Biochemist: The starting design is a 94-residue minibinder against the bacterial DNA-binding protein HU. How does it sit?

Target: MNKTELIEALAAQAGLSKADAGRAVEALFGDEGLIAGTLRKGDRVQITGFGTFVARKREARTGRDPRTGGEIQISAANVPAFKPGQALKDALN

Starting design: SIREEKARRFPEAVEEAKRIWREEGYKSFDAFLDIAREILESRVKDEEAQEEFELFLSSMKMLYEEYAPGLSPAYLEAFIIQSIEGEVKEFLSQ

This is the structural model for those sequences.
Amino acid sequence: MNKTELIEALAAQAGLSKADAGRAVEALFGDEGLIAGTLRKGDRVQITGFGTFVARKREARTGRDPRTGGEIQISAANVPAFKPGQALKDALN
Amino acid sequence: SIREEKARRFPEAVEEAKRIWREEGYKSFDAFLDIAREILESRVKDEEAQEEFELFLSSMKMLYEEYAPGLSPAYLEAFIIQSIEGEVKEFLSQ
């Protein structure tokens, strides 16, 4: 299921127009949406029973190229993750 | 505490996952990550600690995709060791 299919399914299941469902999906999952925006602030998005979206800044550091032993520069990054909730895990098994 | 969990439990889970991954024939890097997650979640029930471990695994996967595709298993083991050492050092410096 891609984003377009998700929007259509959401519209049908929630009794929304496709336009309203599309705006809702973009508001949550868009690059300027609520999830990305909240994570950029250093906060979590916790959906109890489903899971938690988290992110943490990884600082720049030096590492070693395991093939050559030479030094490499590892860039800073914001690392995103999702921790599935127990109810979601149970629903799948 | 999260500090104690990160300093001890995370390296322990990674080391055991690496051993199992090696014994299973180094199937894929994702297989290693799945083994590590399963081990940590079986030993540590604290939800915040498990979230921190997901962040650690995500960081390692991002580094793998940037720097490690195509490395032989011996080099991937060294990469894994370096990744866990870097994460523990960064945490302790805070």
């Amino acid at each position: 299921m891609n984003k377009t299919e998700l929007i259509e399914a959401l519209a049908a299941q929630a009794g929304l127009s496709k336009a309203d469902a599309g705006r809702a999906v973009e508001a949550l999952f868009g690059d300027e949406g609520l999830i990305a925006g909240t994570l950029r602030k250093g906060d979590r998005v916790q959906i109890t029973g489903f899971g938690t979206f988290v992110a943490r800044k990884r600082e720049a550091r030096t590492g070693r190229d395991p093939r050559t032993g030479g030094e490499i520069q590892i860039s800073a990054a914001n690392v995103p993750a999702f921790k599935p909730g127990q109810a979601l895990k149970d629903a799948l098994n | 505490s999260i500090r104690e969990e990160k300093a001890r439990r995370f390296p322990e889970a990674v080391e055991e996952a690496k051993r199992i991954w090696r014994e299973e024939g180094y199937k894929s890097f994702d297989a290693f990550l799945d083994i590590a997650r399963e081990i940590l979640e079986s030993r540590v029930k604290d939800e915040e600690a498990q979230e921190e471990f997901e962040l650690f695994l995500s960081s390692m996967k991002m580094l793998y995709e940037e720097y490690a595709p195509g490395l032989s298993p011996a080099y991937l083991e060294a990469f894994i060791i370096q990744s866990i050492e870097g994460e523990v050092k960064e945490f302790l410096s805070q």

Structural biologist: Its third helix lies across HU's strands, with binder Leu55 on target Val54, Ala55, Arg56 and Ala81. Its fourth helix reaches the target loop carrying Pro66 and Arg67. Nothing here is measured; structures and binding effects alike are computed.

Biochemist: That is our baseline. Binder Glu51 forms a salt bridge with target Arg44 and touches Thr52 and Lys83. True or false: E51I changes binding very little.

Structural biologist: False; predicted binding improves. Ile51 rests against target Arg44, Val54 and Lys83, while binder Glu41 and Glu48 gain salt bridges to Lys83 and Arg44, respectively. Isoleucine probably adds nonpolar packing while those glutamates satisfy the charges. This mutant becomes the baseline.

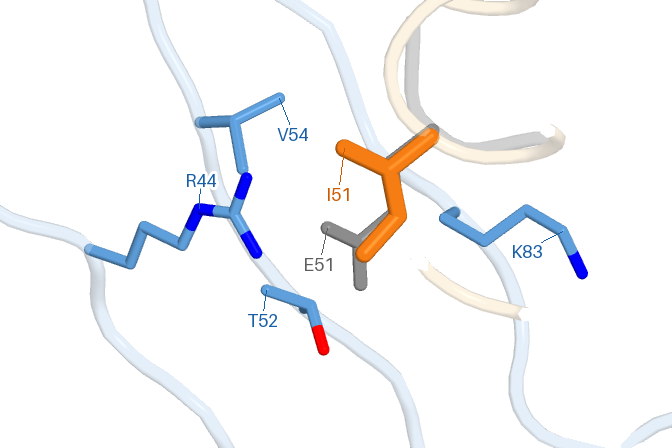
E51I beside target Arg44, Val54 and Lys83, with the old side chain gray, the new one orange and target residues blue. The close-ups each come from a single predicted structure, whose polar contacts are dashed; some don't hold up in repeat predictions, and the text doesn't count them.

Biochemist: Binder Leu55 has its patch on the strands, and Ser59 touches target Val79. How would L55F with S59A change engagement?

Structural biologist: It greatly weakens predicted engagement, and no reliable bound arrangement emerges. Phenylalanine may be too bulky for the patch, but either replacement could contribute.

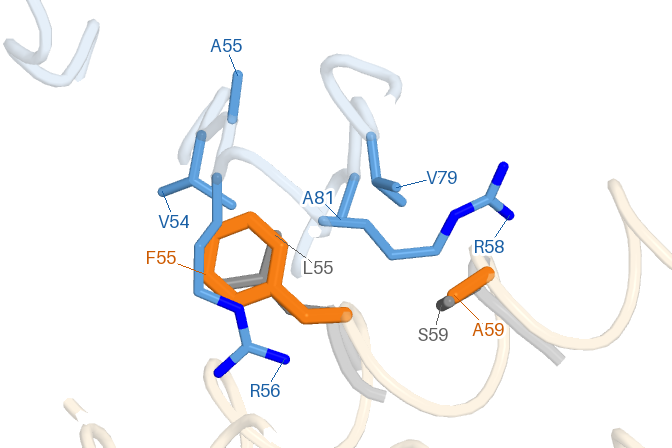
L55F and S59A near target Val54, Arg56, Arg58 and Val79.

Biochemist: Binder Ile51 touches target Arg44, Val54 and Lys83, and binder Tyr75 lies on Pro66 and Arg67. If I introduce I51D and Y75W, does binding go down?

Structural biologist: Yes, predicted binding drops sharply, leaving no trustworthy complex to inspect. Aspartate would plausibly forfeit the nonpolar packing, though the tryptophan's share is unknown.

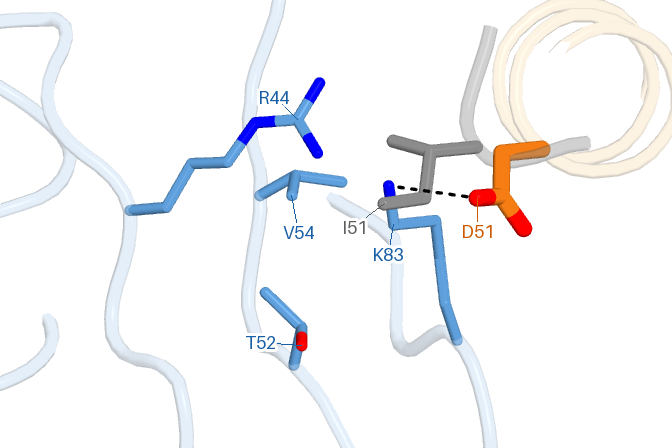
I51D among target Arg44, Thr52, Val54 and Lys83.

Biochemist: Binder Glu87 pairs with target Arg56, while binder Glu90 touches target Arg58 and Glu59, hydrogen-bonding to the latter's backbone. Where does E87W with E90S land?

Structural biologist: Below the baseline in the predictions. Neither new side chain keeps a lasting hold on HU, so the lost polar contacts are a likely cost.

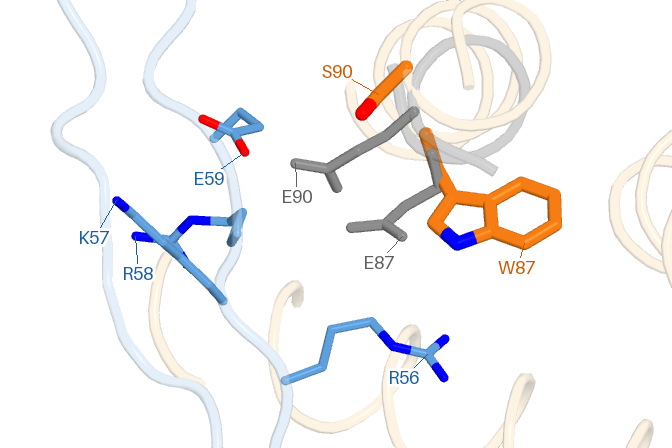
E87W and E90S with target Arg56, Arg58 and Glu59.

Biochemist: Binder Phe56, next to Leu55, only grazes target Arg56. True or false: L55M with F56Q makes little difference.

Structural biologist: False; computed binding deteriorates. Met55 keeps target Val54 and Arg56 but misses Ala55 and Ala81. Binder Tyr67 gains a hydrogen bond to the backbone of target Ser75, apparently without compensating. Leucine's branched shape may fill the patch better.

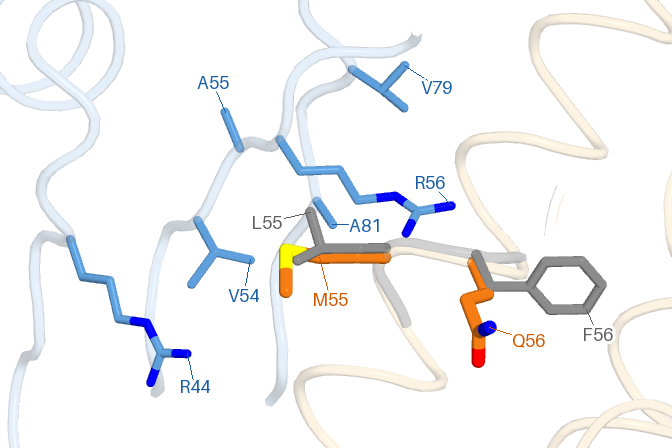
L55M and F56Q near target Val54, Ala55, Arg56 and Ala81.

Biochemist: At those same positions, how would L55M with F56R change engagement?

Structural biologist: It weakens modelled engagement. Met55 again misses both alanines, and the new arginine lies against target Arg56, where like charges may repel. New polar contacts form elsewhere, but others go, including binder Ser58's hydrogen bond to the backbone of target Pro80. Neither replacement can be blamed alone.

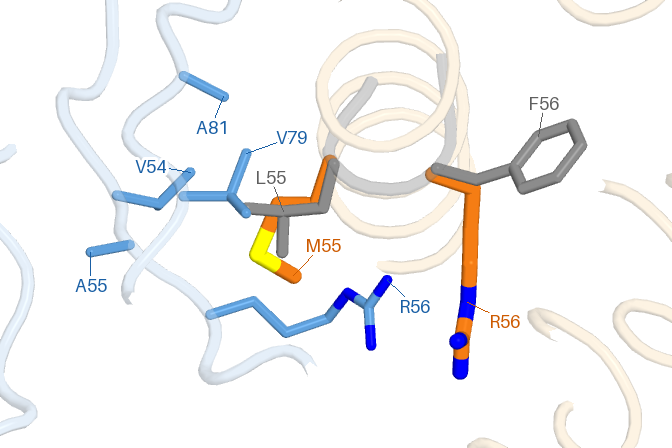
L55M and F56R near target Val54, Ala55, Arg56 and Ala81.

Biochemist: So if I introduce only F56Y, at that glancing contact, does binding go down?

Structural biologist: No, it is predicted to hold steady. Tyrosine also just brushes target Arg56, suggesting that its hydroxyl has little to do. The baseline keeps phenylalanine.

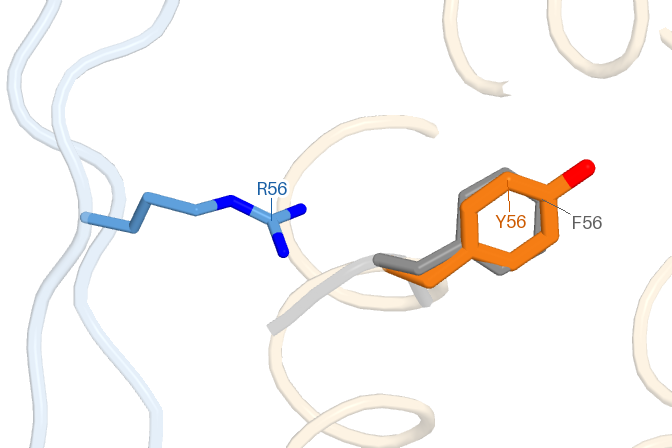
F56Y beside target Arg56.

Biochemist: Binder Met62 touches target Val79, beyond the patch under Leu55. Where does L55D with M62Y land?

Structural biologist: Far below the baseline in predicted binding, with no dependable placement on HU. Putting a charge against valine and alanines is probably costly, although the larger tyrosine could also interfere.

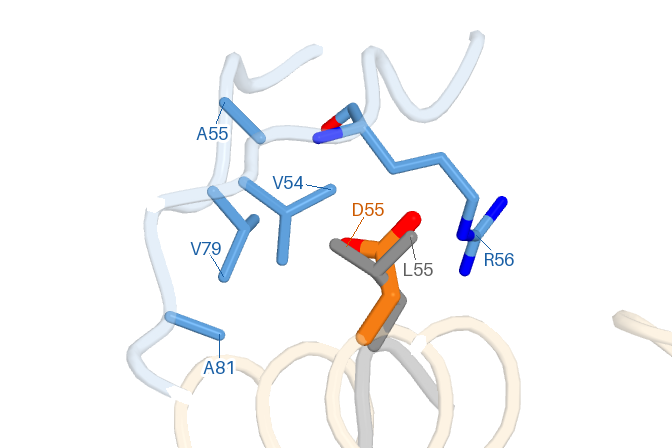
L55D with target Val54, Ala55, Arg56 and Ala81.

Biochemist: Binder Glu52 forms a salt bridge with target Arg56, and binder Ala78 has no consistent partner. True or false: E52W with A78I hardly changes binding.

Structural biologist: False; computed binding improves. Trp52 lies against target Arg56, and Ile78 reaches target Pro66, whose ring should suit a nonpolar side chain. Binder Glu90 now pairs with target Arg56, and binder Tyr67 moves its hydrogen bond from the backbone of target Gln73 to that of Ser75. The credit cannot be divided, and both replacements enter the baseline.

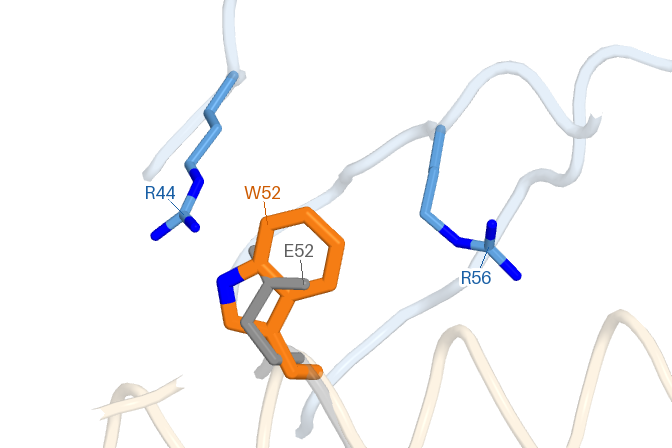
E52W near target Arg44 and Arg56.

Biochemist: Binder Ser59 now hydrogen-bonds to target Arg58 and touches Val79, while binder Ile78 sits on Pro66. How would S59A with I78A change engagement?

Structural biologist: Engagement is expected to weaken. Ala59 keeps Val79 but loses the hydrogen bond, and Ala78 scarcely reaches Pro66. Either loss could explain the decline.

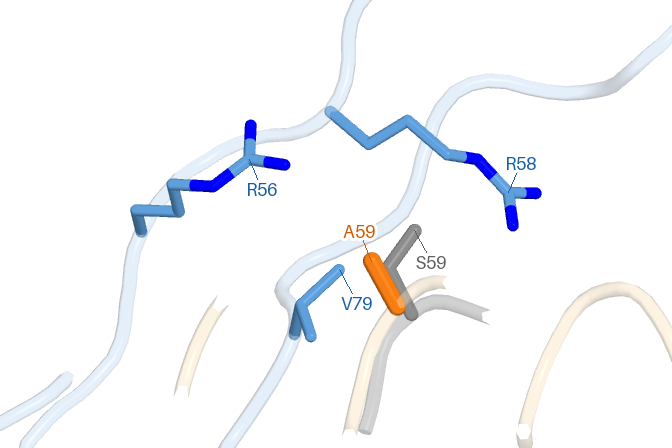
S59A with target Arg56, Arg58 and Val79.

Biochemist: Binder Leu55 still covers target Val54, Ala55, Arg56 and Ala81. If I introduce L55Q alone, does binding go down?

Structural biologist: Yes, predicted binding drops. Gln55 hydrogen-bonds to the backbone of target Ala55 but packs against only Val54 and Arg56, and binder Ser58 loses its bond to target Pro80. A polar amide seems a poor trade for leucine's nonpolar surface.

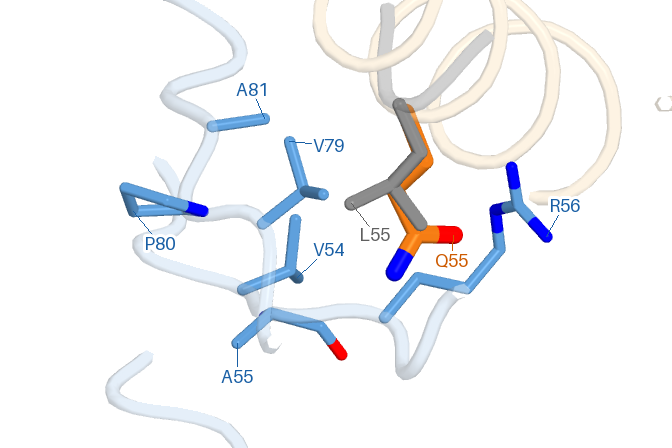
L55Q among target Val54, Ala55, Arg56, Pro80 and Ala81.

Biochemist: Binder Leu63 rests on target Arg58 and Ile74. Where does the L63F mutant land?

Structural biologist: Far below the baseline, as modelled. Phe63 keeps Ile74 but loses Arg58, while binder Gln82 gains hydrogen bonds to target Arg61 and Arg64. The rigid ring may fit poorly, but these contacts hardly explain so large a fall.

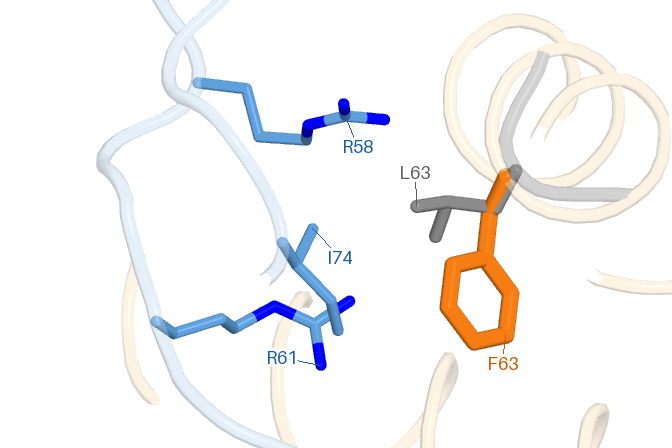
L63F near target Arg58, Arg61 and Ile74.

Biochemist: Binder Trp52 lies on target Arg56, and binder Ser59 meets Arg58 and Val79. True or false: W52E with S59D changes binding very little.

Structural biologist: False; predicted binding improves. Asp59 forms a salt bridge with target Arg58 and keeps Val79, whereas the restored Glu52 only skims Arg56. The new charge pair is the likelier cause, though it is never examined alone. This becomes the baseline, despite lost contacts at binder Glu54 and Glu90.

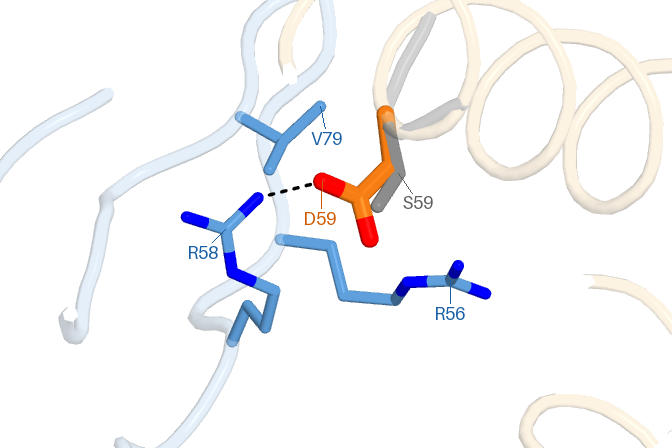
S59D with target Arg56, Arg58 and Val79.

Biochemist: Binder Gln82 leans on target Arg64, and binder Glu87 pairs with Arg56. How would Q82I with E87K change engagement?

Structural biologist: It weakens computed engagement severely. Neither new residue stays in contact, and binder Leu71 and Ile78 both leave target Pro66. Reversing a charge near an arginine is plausibly harmful, but losing the glutamine may matter too.

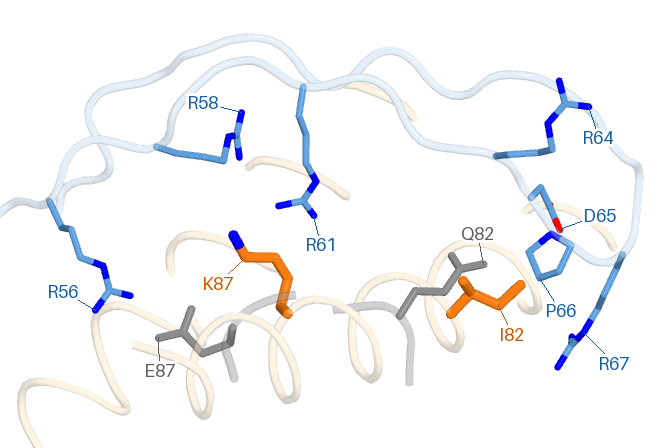
Q82I and E87K with target Arg56, Arg64 and Pro66.

Biochemist: Binder Glu48 pairs with target Arg44, and Leu71, in a binder loop, touches target Pro66 and Arg67. If I introduce E48F and L71Q, does binding go down?

Structural biologist: Yes, it is predicted to drop. Phe48 and Gln71 make only marginal contact with Arg44 and Arg67, respectively, and binder Tyr67 loses its bond to target Ser75. The missing salt bridge and loop packing may both count.

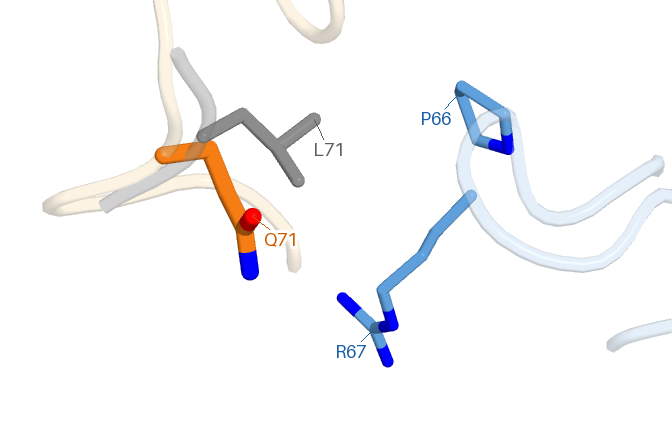
L71Q beside target Pro66 and Arg67.

Biochemist: Binder Leu55 occupies the same patch now that Asp59 is present. Where does L55Q land against this baseline?

Structural biologist: Far below it in the predictions. Gln55 touches target Val54, Ala55 and Arg56 and hydrogen-bonds to the backbone of Val79, but again loses Ala81. That suggests the same nonpolar preference, without explaining the larger penalty.

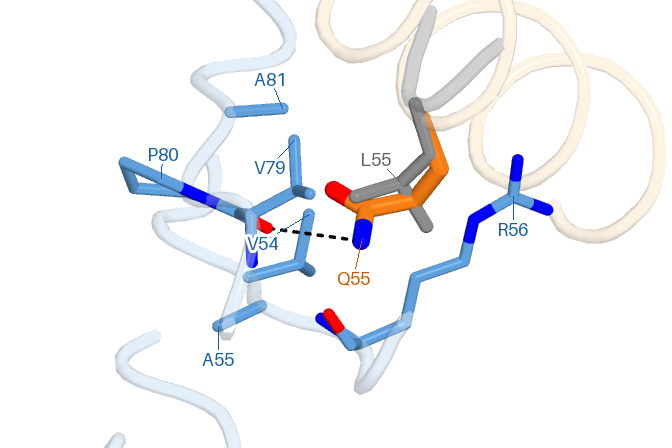
L55Q among target Val54, Ala55, Arg56, Val79 and Ala81.

Biochemist: Val44, in a binder loop, has no regular contact with HU, while binder Gln82 touches target Arg64. True or false: V44G with Q82E makes little difference.

Structural biologist: False; modelled binding deteriorates greatly. Gly44 also lacks a partner, and Glu82 touches Arg64 without forming a salt bridge. Binder Glu41 loses its pairing with target Lys83, and binder Leu71 loses Pro66. Glycine might loosen the binder's fold, but the two effects cannot be separated.

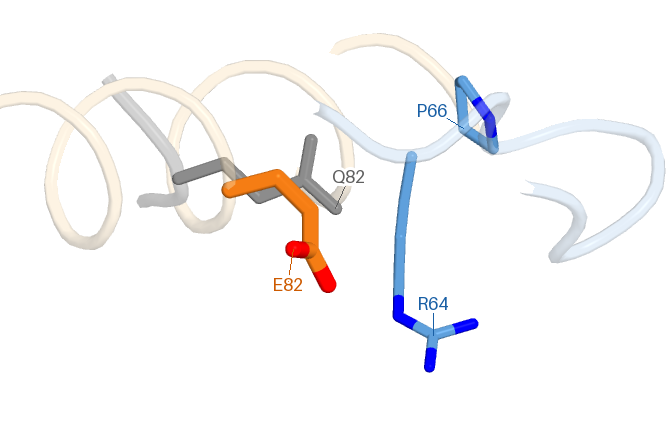
Q82E near target Arg64 and Pro66.

Biochemist: Which design comes out best overall?

Structural biologist: The one carrying E51I, S59D and A78I. It is predicted to bind far better than the start, with a confidently modelled interface.

Final design: SIREEKARRFPEAVEEAKRIWREEGYKSFDAFLDIAREILESRVKDEEAQIEFELFLSDMKMLYEEYAPGLSPAYLEIFIIQSIEGEVKEFLSQ

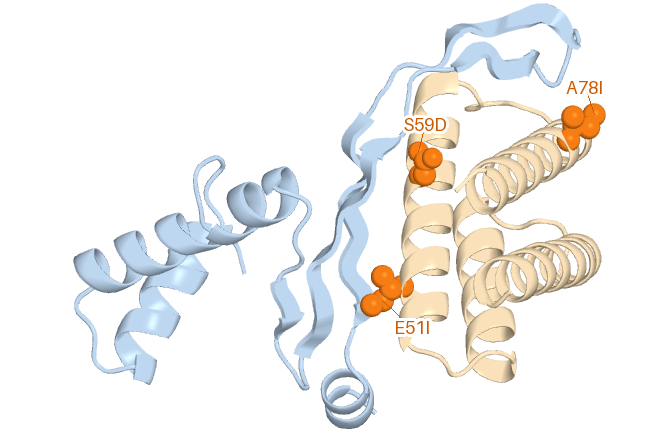
The final complex, with HU pale blue, the binder pale orange and side chains that differ from the start as orange spheres.

Biochemist: What does HU want from a binder?

Structural biologist: The predictions favor nonpolar packing bordered by acidic side chains. On the binder's third helix, that means Ile51 and Leu55 over target Val54, and Leu63 against target Arg58. Further along, binder Leu71, Tyr75 and Ile78 cover target Pro66, with binder Gln82 on Arg64. The favored salt bridges join binder Glu41 to target Lys83 and Lys89, Glu48 to target Arg44, Asp59 to target Arg58, and Glu87 to target Arg56.

The predictions most directly disfavor glutamine at binder position 55 and phenylalanine at 63. Paired replacements suggest, less firmly, avoiding other substitutes for Leu55, aspartate at 51, glycine at 44, changes to Gln82, and loss of the acids at 48 and 87.